The binder covers a surface where a helix lies beside an exposed β-strand edge on a bacterial FCP1 homology domain-containing protein. All structures and binding outcomes here are computational estimates, and none has been measured.

Target: MKIAFDIDDTILIPSVARFGVNAPNHDTIQIYKWFQNQGCEMILWSGSGVDWARTWGNEFELQPFEVRVKEKSNDIDIAFDDCDVDLAKVNVRVKRVNNSISRKEWNKTKHN

Starting minibinder: PRLRKDAASPEALEQIRGLLLKVVEGVPFRETGEVIYGDAGVDALVEWIRPSFLPILARQAAQ

Modelled complex:
Amino acid sequence: MKIAFDIDDTILIPSVARFGVNAPNHDTIQIYKWFQNQGCEMILWSGSGVDWARTWGNEFELQPFEVRVKEKSNDIDIAFDDCDVDLAKVNVRVKRVNNSISRKEWNKTKHN
Amino acid sequence: PRLRKDAASPEALEQIRGLLLKVVEGVPFRETGEVIYGDAGVDALVEWIRPSFLPILARQAAQ
């Protein structure tokens, strides 16, 4: 099976704070890893581009994965996305989450 | 090292169901034109993926 995950608002939790820190969505990443452990072919993509998807896939250590242009694909079985999309055979809408963690708060938490 | 995966077991399918319940808002099944929201959508998704893992289950069960 081929399983695609969107980056923004799916595996990445954006900060709403000015100069904030993007955080991993551990709950969706657990689902990603479950499918990967089944031997599924993992795909990462983003409306923000292939380099953005590659960057966060590497940052969150999600290898192995393929990076694709985000477009309707007949060979993808499931697509996880925070929006209603028509990209795969089954398109799963995930809850959108946000964080308010600023860079200052992030650095203070790590040093404490 | 692990020589087989537990993904096809009833326990593994319940594990993914639990994970999906935390994050899934809805499952639009374009083939039927139906969007199934909430827990029922998760249950429908789990039943949709189950046959994809049946060859692994059948091989393991034959042992």

Edits are always to the binder, and the contact partners named are the target's. Each mutant derives from the parent sequence, the best design so far.

Would p.Ile16Tyr + p.Glu25Met + p.Ser52Arg outcompete the parent sequence, where Ile16 touches Ile31 and Trp34, Glu25 salt-bridges Arg93, and Ser52 meets Met1? No, it is predicted to lose. No reliable complex emerges, so crowding by the larger tyrosine or arginine is only a guess.

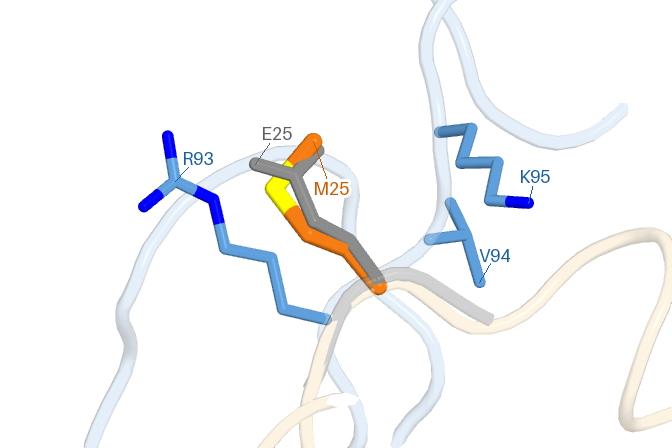
Binder edit p.Glu25Met near Arg93, Val94 and Lys95, with the old side chain gray, the new orange and the target blue. In every panel, a dashed line is a polar contact in that particular model; the text goes by what most predictions agree on, which may be fewer bonds.

Is binding impaired by p.Glu25Ile + p.Gly26Ser, at two strand positions that hydrogen-bond to Arg93's backbone? Not at all; predicted binding is enhanced, and this becomes the parent sequence. The backbone bonds persist, and Ile25 trades the salt bridge for packing against Arg93, Val94 and Lys95. Both new residues tend to suit strands, which may steady the pairing.

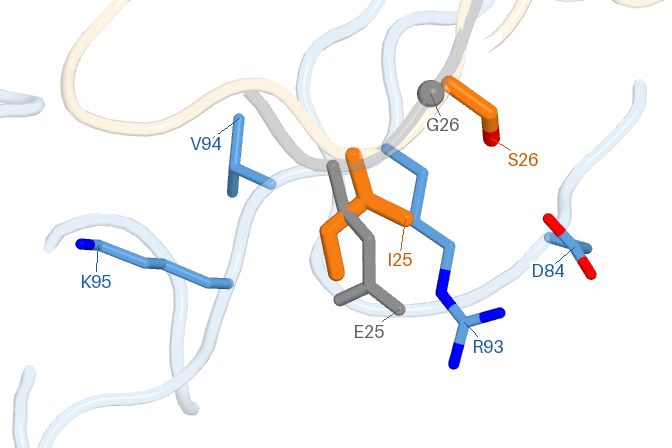
Edits p.Glu25Ile + p.Gly26Ser near target Asp84, Arg93, Val94 and Lys95.

Does p.Ala7Pro + p.Val23Ala + p.Leu45Val do anything to binding, given that Ala7 grazes Gln38, Val23 touches Asp27 and Val94, and Leu45 meets Val92? Not really; the prediction is neutral, and the parent sequence stays. Packing thins at all three sites, but Ala23 keeps the backbone bond to Lys95, which may matter more.

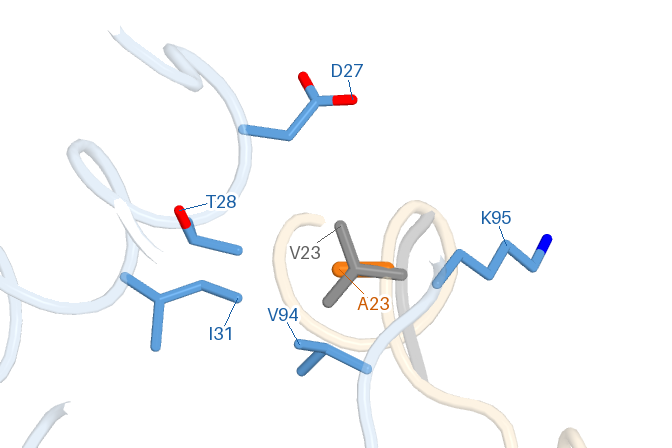
Edit p.Val23Ala near target Asp27, Val94 and Lys95.

Can p.Ala7His + p.Val23Trp + p.Val24Tyr, replacing residues that touch Gln38, Asp27 and Val94, and Val92 respectively, out-bind the parent sequence? No, it is predicted to fall far short. His7 has no lasting partner, and Trp23 gains a hydrogen bond to Asp27. Tyr24 loses Val92, perhaps because its ring cannot fit where valine does.

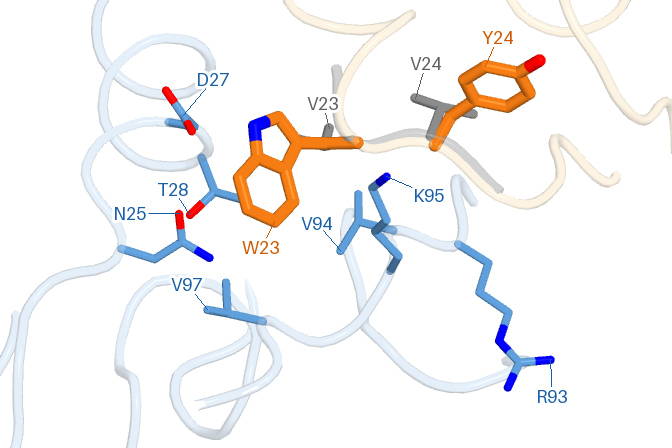
Edits p.Val23Trp + p.Val24Tyr near target Asp27, Arg93, Val94 and Lys95.

Does p.Arg4Leu + p.Gln15Met + p.Val27Gln hold on as well as the parent sequence, where Arg4 engages Asn37 and Gln38, Gln15 touches Trp34, and Val27 meets Val92? No, it is expected to hold less well. Met15 retains Trp34, but Leu4 loses its partners and Gln27 only brushes the strand. A polar amide probably suits the oily Val92 poorly.

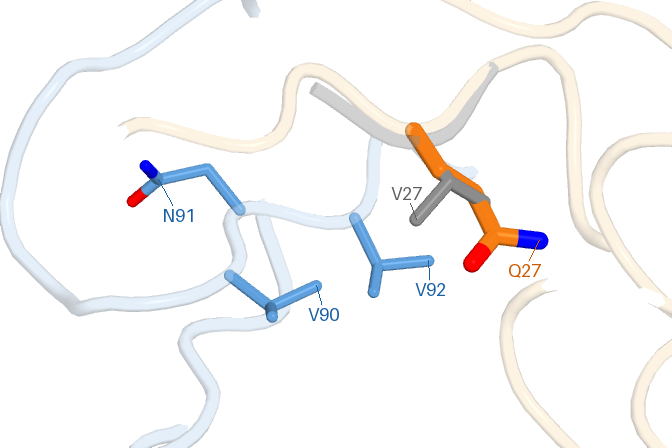
Edit p.Val27Gln near target Val90, Asn91 and Val92.

Would p.Leu20Ala + p.Ser26His + p.Leu45Glu outcompete the parent sequence, where Leu20 contacts Ile31 and Phe80, Ser26 pairs with Arg93, and Leu45 touches Val92? No, it is predicted to lose heavily, with no dependable binding pose. Shrinking one leucine and putting a charge in place of another plausibly undermines the hydrophobic core of the interface.

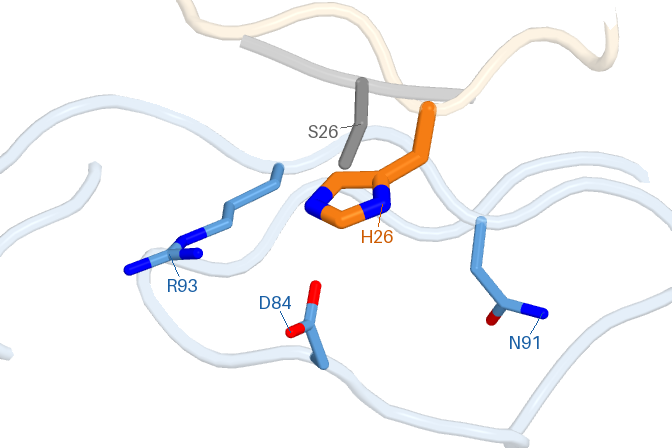
Edit p.Ser26His near target Asp84, Asn91 and Arg93.

Is binding impaired by p.Ile16Ser + p.Arg30Gln, when Ile16 lies against Ile31, Trp34 and Phe35, and Arg30 salt-bridges Asp86 and bonds to nearby backbone? Yes, in the prediction it is. Ser16 keeps only Trp34, while Gln30 hydrogen-bonds to Asp86 without the charge pairing and loses Ser73. Either loss could be responsible.

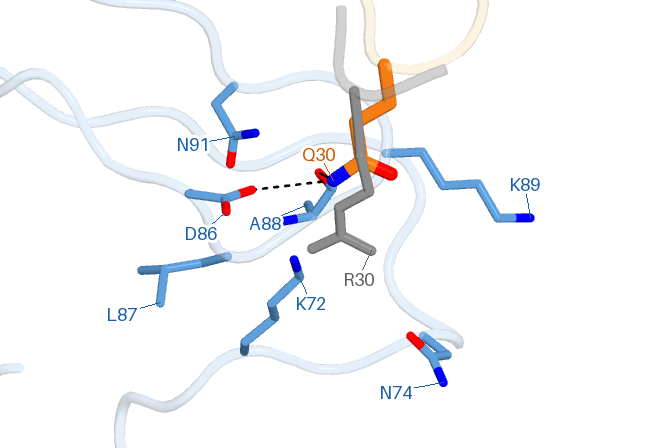
Edit p.Arg30Gln near target Asp86, Ala88 and Lys89.

Does p.Arg4Tyr + p.Ala7Lys + p.Ser52Ala affect binding at all, with Arg4 bonded to Asn37's backbone, Ala7 skimming Gln38, and Ser52 touching Met1? Not really; computed binding is similar, so the parent sequence stands. Tyr4 and Lys7 just brush Gln38, and Ala52 retains Met1. Arg4's hydrogen bond therefore looks dispensable.

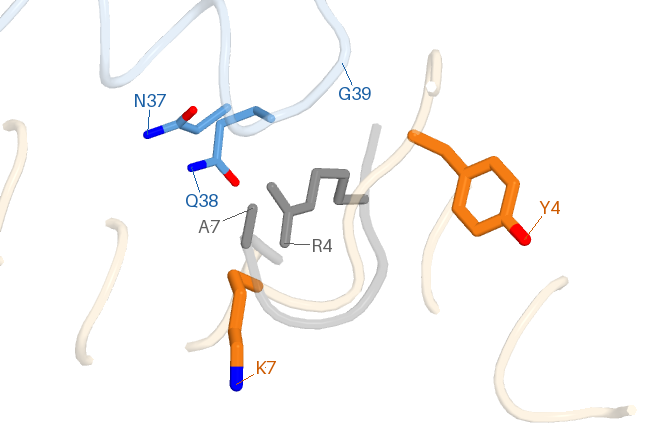
Edits p.Arg4Tyr + p.Ala7Lys near target Asn37, Gln38 and Gly39.

Can p.Leu3Phe + p.Val24Ile + p.Glu31Gln out-bind the parent sequence, where Leu3 has no regular partner, Val24 touches Val92, and Glu31 grazes Lys89? No, it is predicted to fall short. Phe3 and Gln31 make no lasting contact, Ile24 keeps Val92, and binder Arg30 loses its bond to Ser73. These small shifts offer no clear explanation.

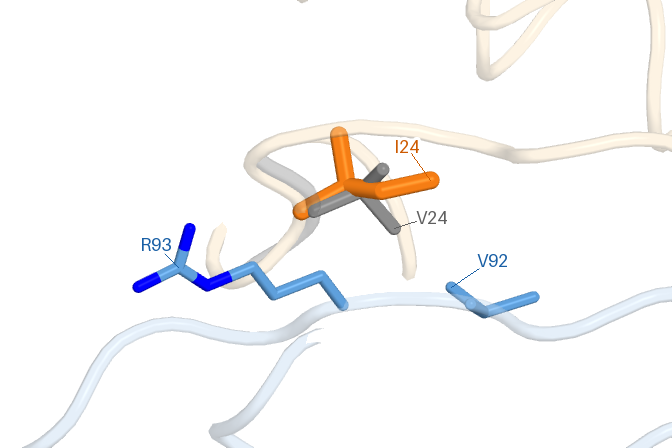
Edit p.Val24Ile near target Val92 and Arg93.

Does p.Ile25Asp + p.Trp48Tyr hold on as well, given that Ile25 lines Arg93 through Lys95 and Trp48 spans Met1, Asp77, Ile78, Lys89 and Val90? No, its modelled grip is weaker. Asp25 restores a salt bridge to Arg93 but loses Val94, and Tyr48 reaches only Ile78 and Val90. The ion pair apparently cannot repay the lost packing.

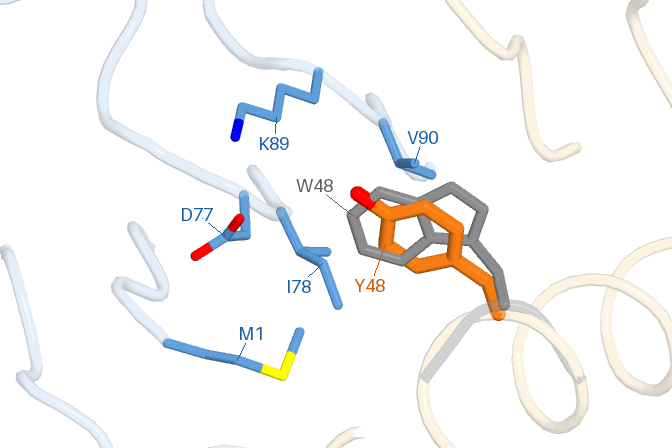
Edit p.Trp48Tyr near target Met1, Asp77, Ile78, Lys89 and Val90.

Would p.Ala7Thr + p.Val23Tyr + p.Leu45Tyr outcompete the parent sequence, where these positions meet Gln38, Asp27 and Val94, and Val92 respectively? No, it is predicted to lose by a wide margin. Without a trustworthy complex the cause is uncertain, though tyrosine at 45 may be too bulky beside Val92.

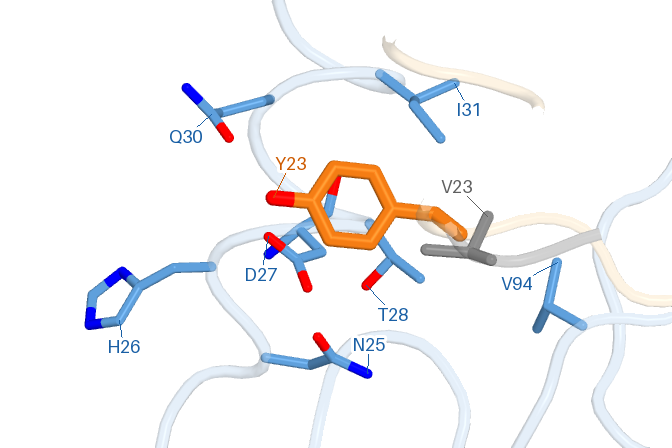
Edit p.Val23Tyr, overlaid on the parent sequence's pose, near target Asp27, Ile31 and Val94.

Is binding impaired by p.Ile16Leu + p.Pro28Arg + p.Leu54Glu, where Ile16 touches Ile31, Trp34 and Phe35, Pro28 pairs with Asn91, and Leu54 has no steady partner? Far from it; predicted binding is greatly enhanced, making this the parent sequence. Leu16 keeps both aromatic partners, and Glu54 stays clear of the target. Arg28 retains the backbone pairing and adds a salt bridge to Asp84, a plausible contributor, though no mutant tests it alone.

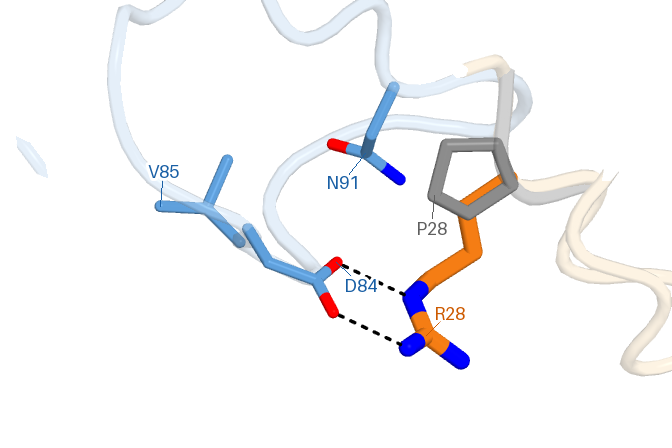
Edit p.Pro28Arg near target Asp84, Val85 and Asn91.

Does p.Ala7Gln + p.Leu16Arg + p.Arg30Lys change binding, with Ala7 against Gln38, Leu16 against Trp34 and Phe35, and Arg30 anchored around Asp86? Yes, it weakens predicted binding. Gln7 makes only glancing contacts, and Arg16 loses Phe35. Lys30 forfeits the salt bridge and the bonds to Ser73, Leu87 and Ala88, suggesting that charge alone cannot replace arginine's branched hydrogen-bonding tip.

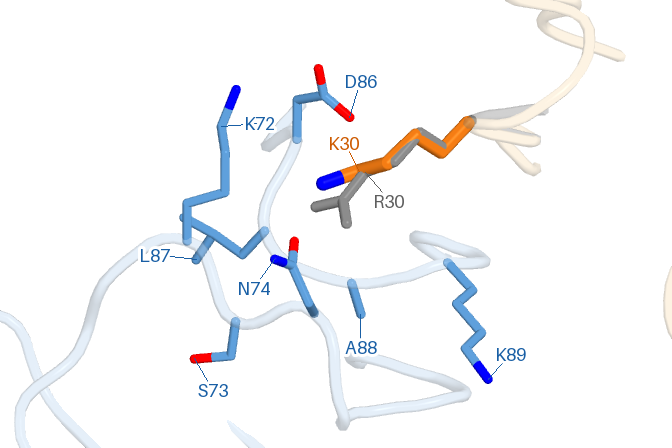
Edit p.Arg30Lys near target Ser73, Asp86, Leu87 and Ala88.

Can p.Val23Trp + p.Val24Leu out-bind the parent sequence, where Val23 touches Asp27 and Val94 and Val24 touches Val92? No, the prediction is a tie, and neither edit is kept. Trp23 again bonds to Asp27, while Leu24 retains Val92. Tryptophan's acceptance here casts suspicion on Tyr24 in the earlier mutant, although the backgrounds differ.

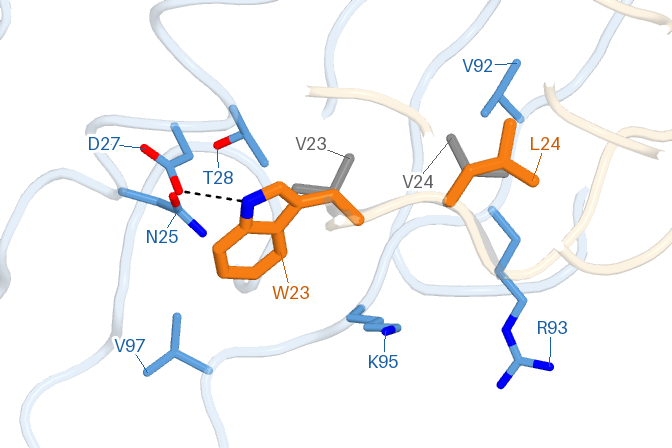
Edits p.Val23Trp + p.Val24Leu near target Asp27, Val92, Lys95 and Val97.

Does p.Ala12Val + p.Leu20Val + p.Val23Ile hold on as well, given that Ala12's backbone bonds to Trp34, Leu20 touches Ile31 and Phe80, and Val23 meets Asp27 and Val94? Yes, about as well by prediction, so the parent sequence remains. Val12 rests against Trp34, Val20 loses Phe80, and Ile23 adds Ile31. These hydrophobic exchanges may balance out.

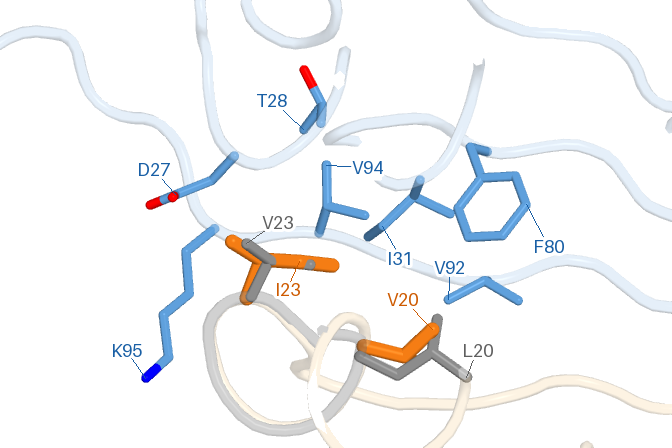
Edits p.Val23Ile + p.Leu20Val near target Ile31, Phe80 and Val94.

Would p.Gln15Glu + p.Gly18Gln + p.Pro51Arg outcompete the parent sequence, where Gln15 grazes Trp34 and the other two lack steady partners? Yes, it is predicted to win decisively and becomes the parent sequence. Glu15 settles against Trp34, and the binder's N-terminus gains contacts with Gln38, Gly39 and Glu41. Gln18 and Arg51 stay off the target, but replacing glycine and proline may stabilize the binder's helices.

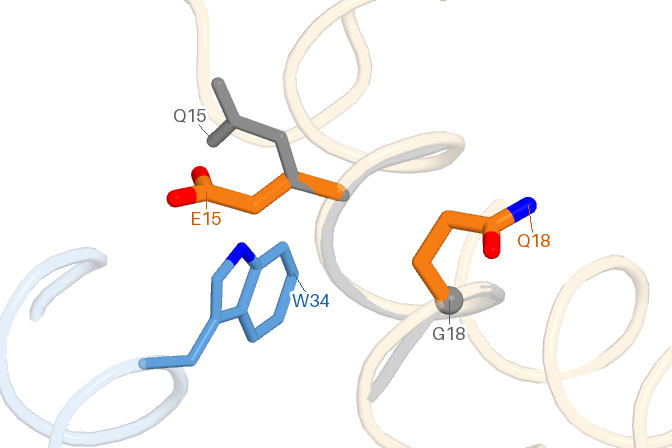
Edits p.Gln15Glu + p.Gly18Gln near target Trp34.

The best design overall carries p.Gln15Glu + p.Ile16Leu + p.Gly18Gln + p.Glu25Ile + p.Gly26Ser + p.Pro28Arg + p.Pro51Arg + p.Leu54Glu, and is predicted to bind far better than the start.

Final minibinder: PRLRKDAASPEALEELRQLLLKVVISVRFRETGEVIYGDAGVDALVEWIRRSFEPILARQAAQ

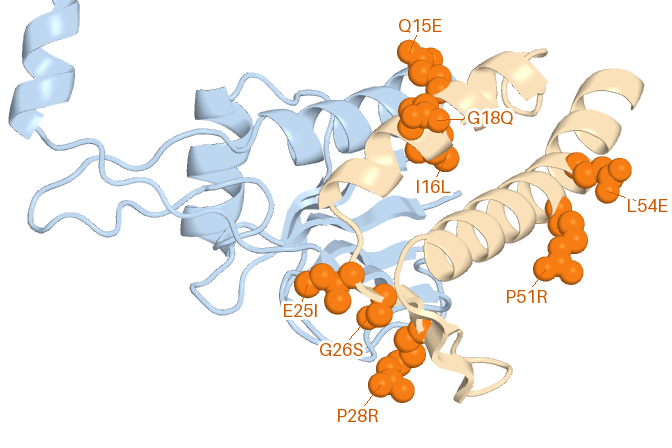
The final complex, with the target pale blue, the binder pale orange, and side chains that differ from the start as orange spheres.

So what does this target want? The predictions favor a binder whose residues 23 to 30 pair backbones with the target's Lys89 to Lys95 stretch, with isoleucine at 25 and arginines at 28 and 30 reaching target Asp84 and Asp86. They favor aliphatic side chains at binder positions 16, 19 and 20 against the target's Ile31, Trp34 and Phe35 patch, and at 24, 27 and 45 around its Val92. Binder Trp48 covers target Met1, Ile78 and Val90, and helix-friendly polar residues appear to suit 18, 51 and 54. Position 23 accepts a range of sizes.

Since edits come in groups, the warnings are inferences. The predictions disfavor polar side chains at the hydrophobic positions, tyrosine at 24 or 45, a smaller ring at 48, and glutamine or lysine in place of Arg30.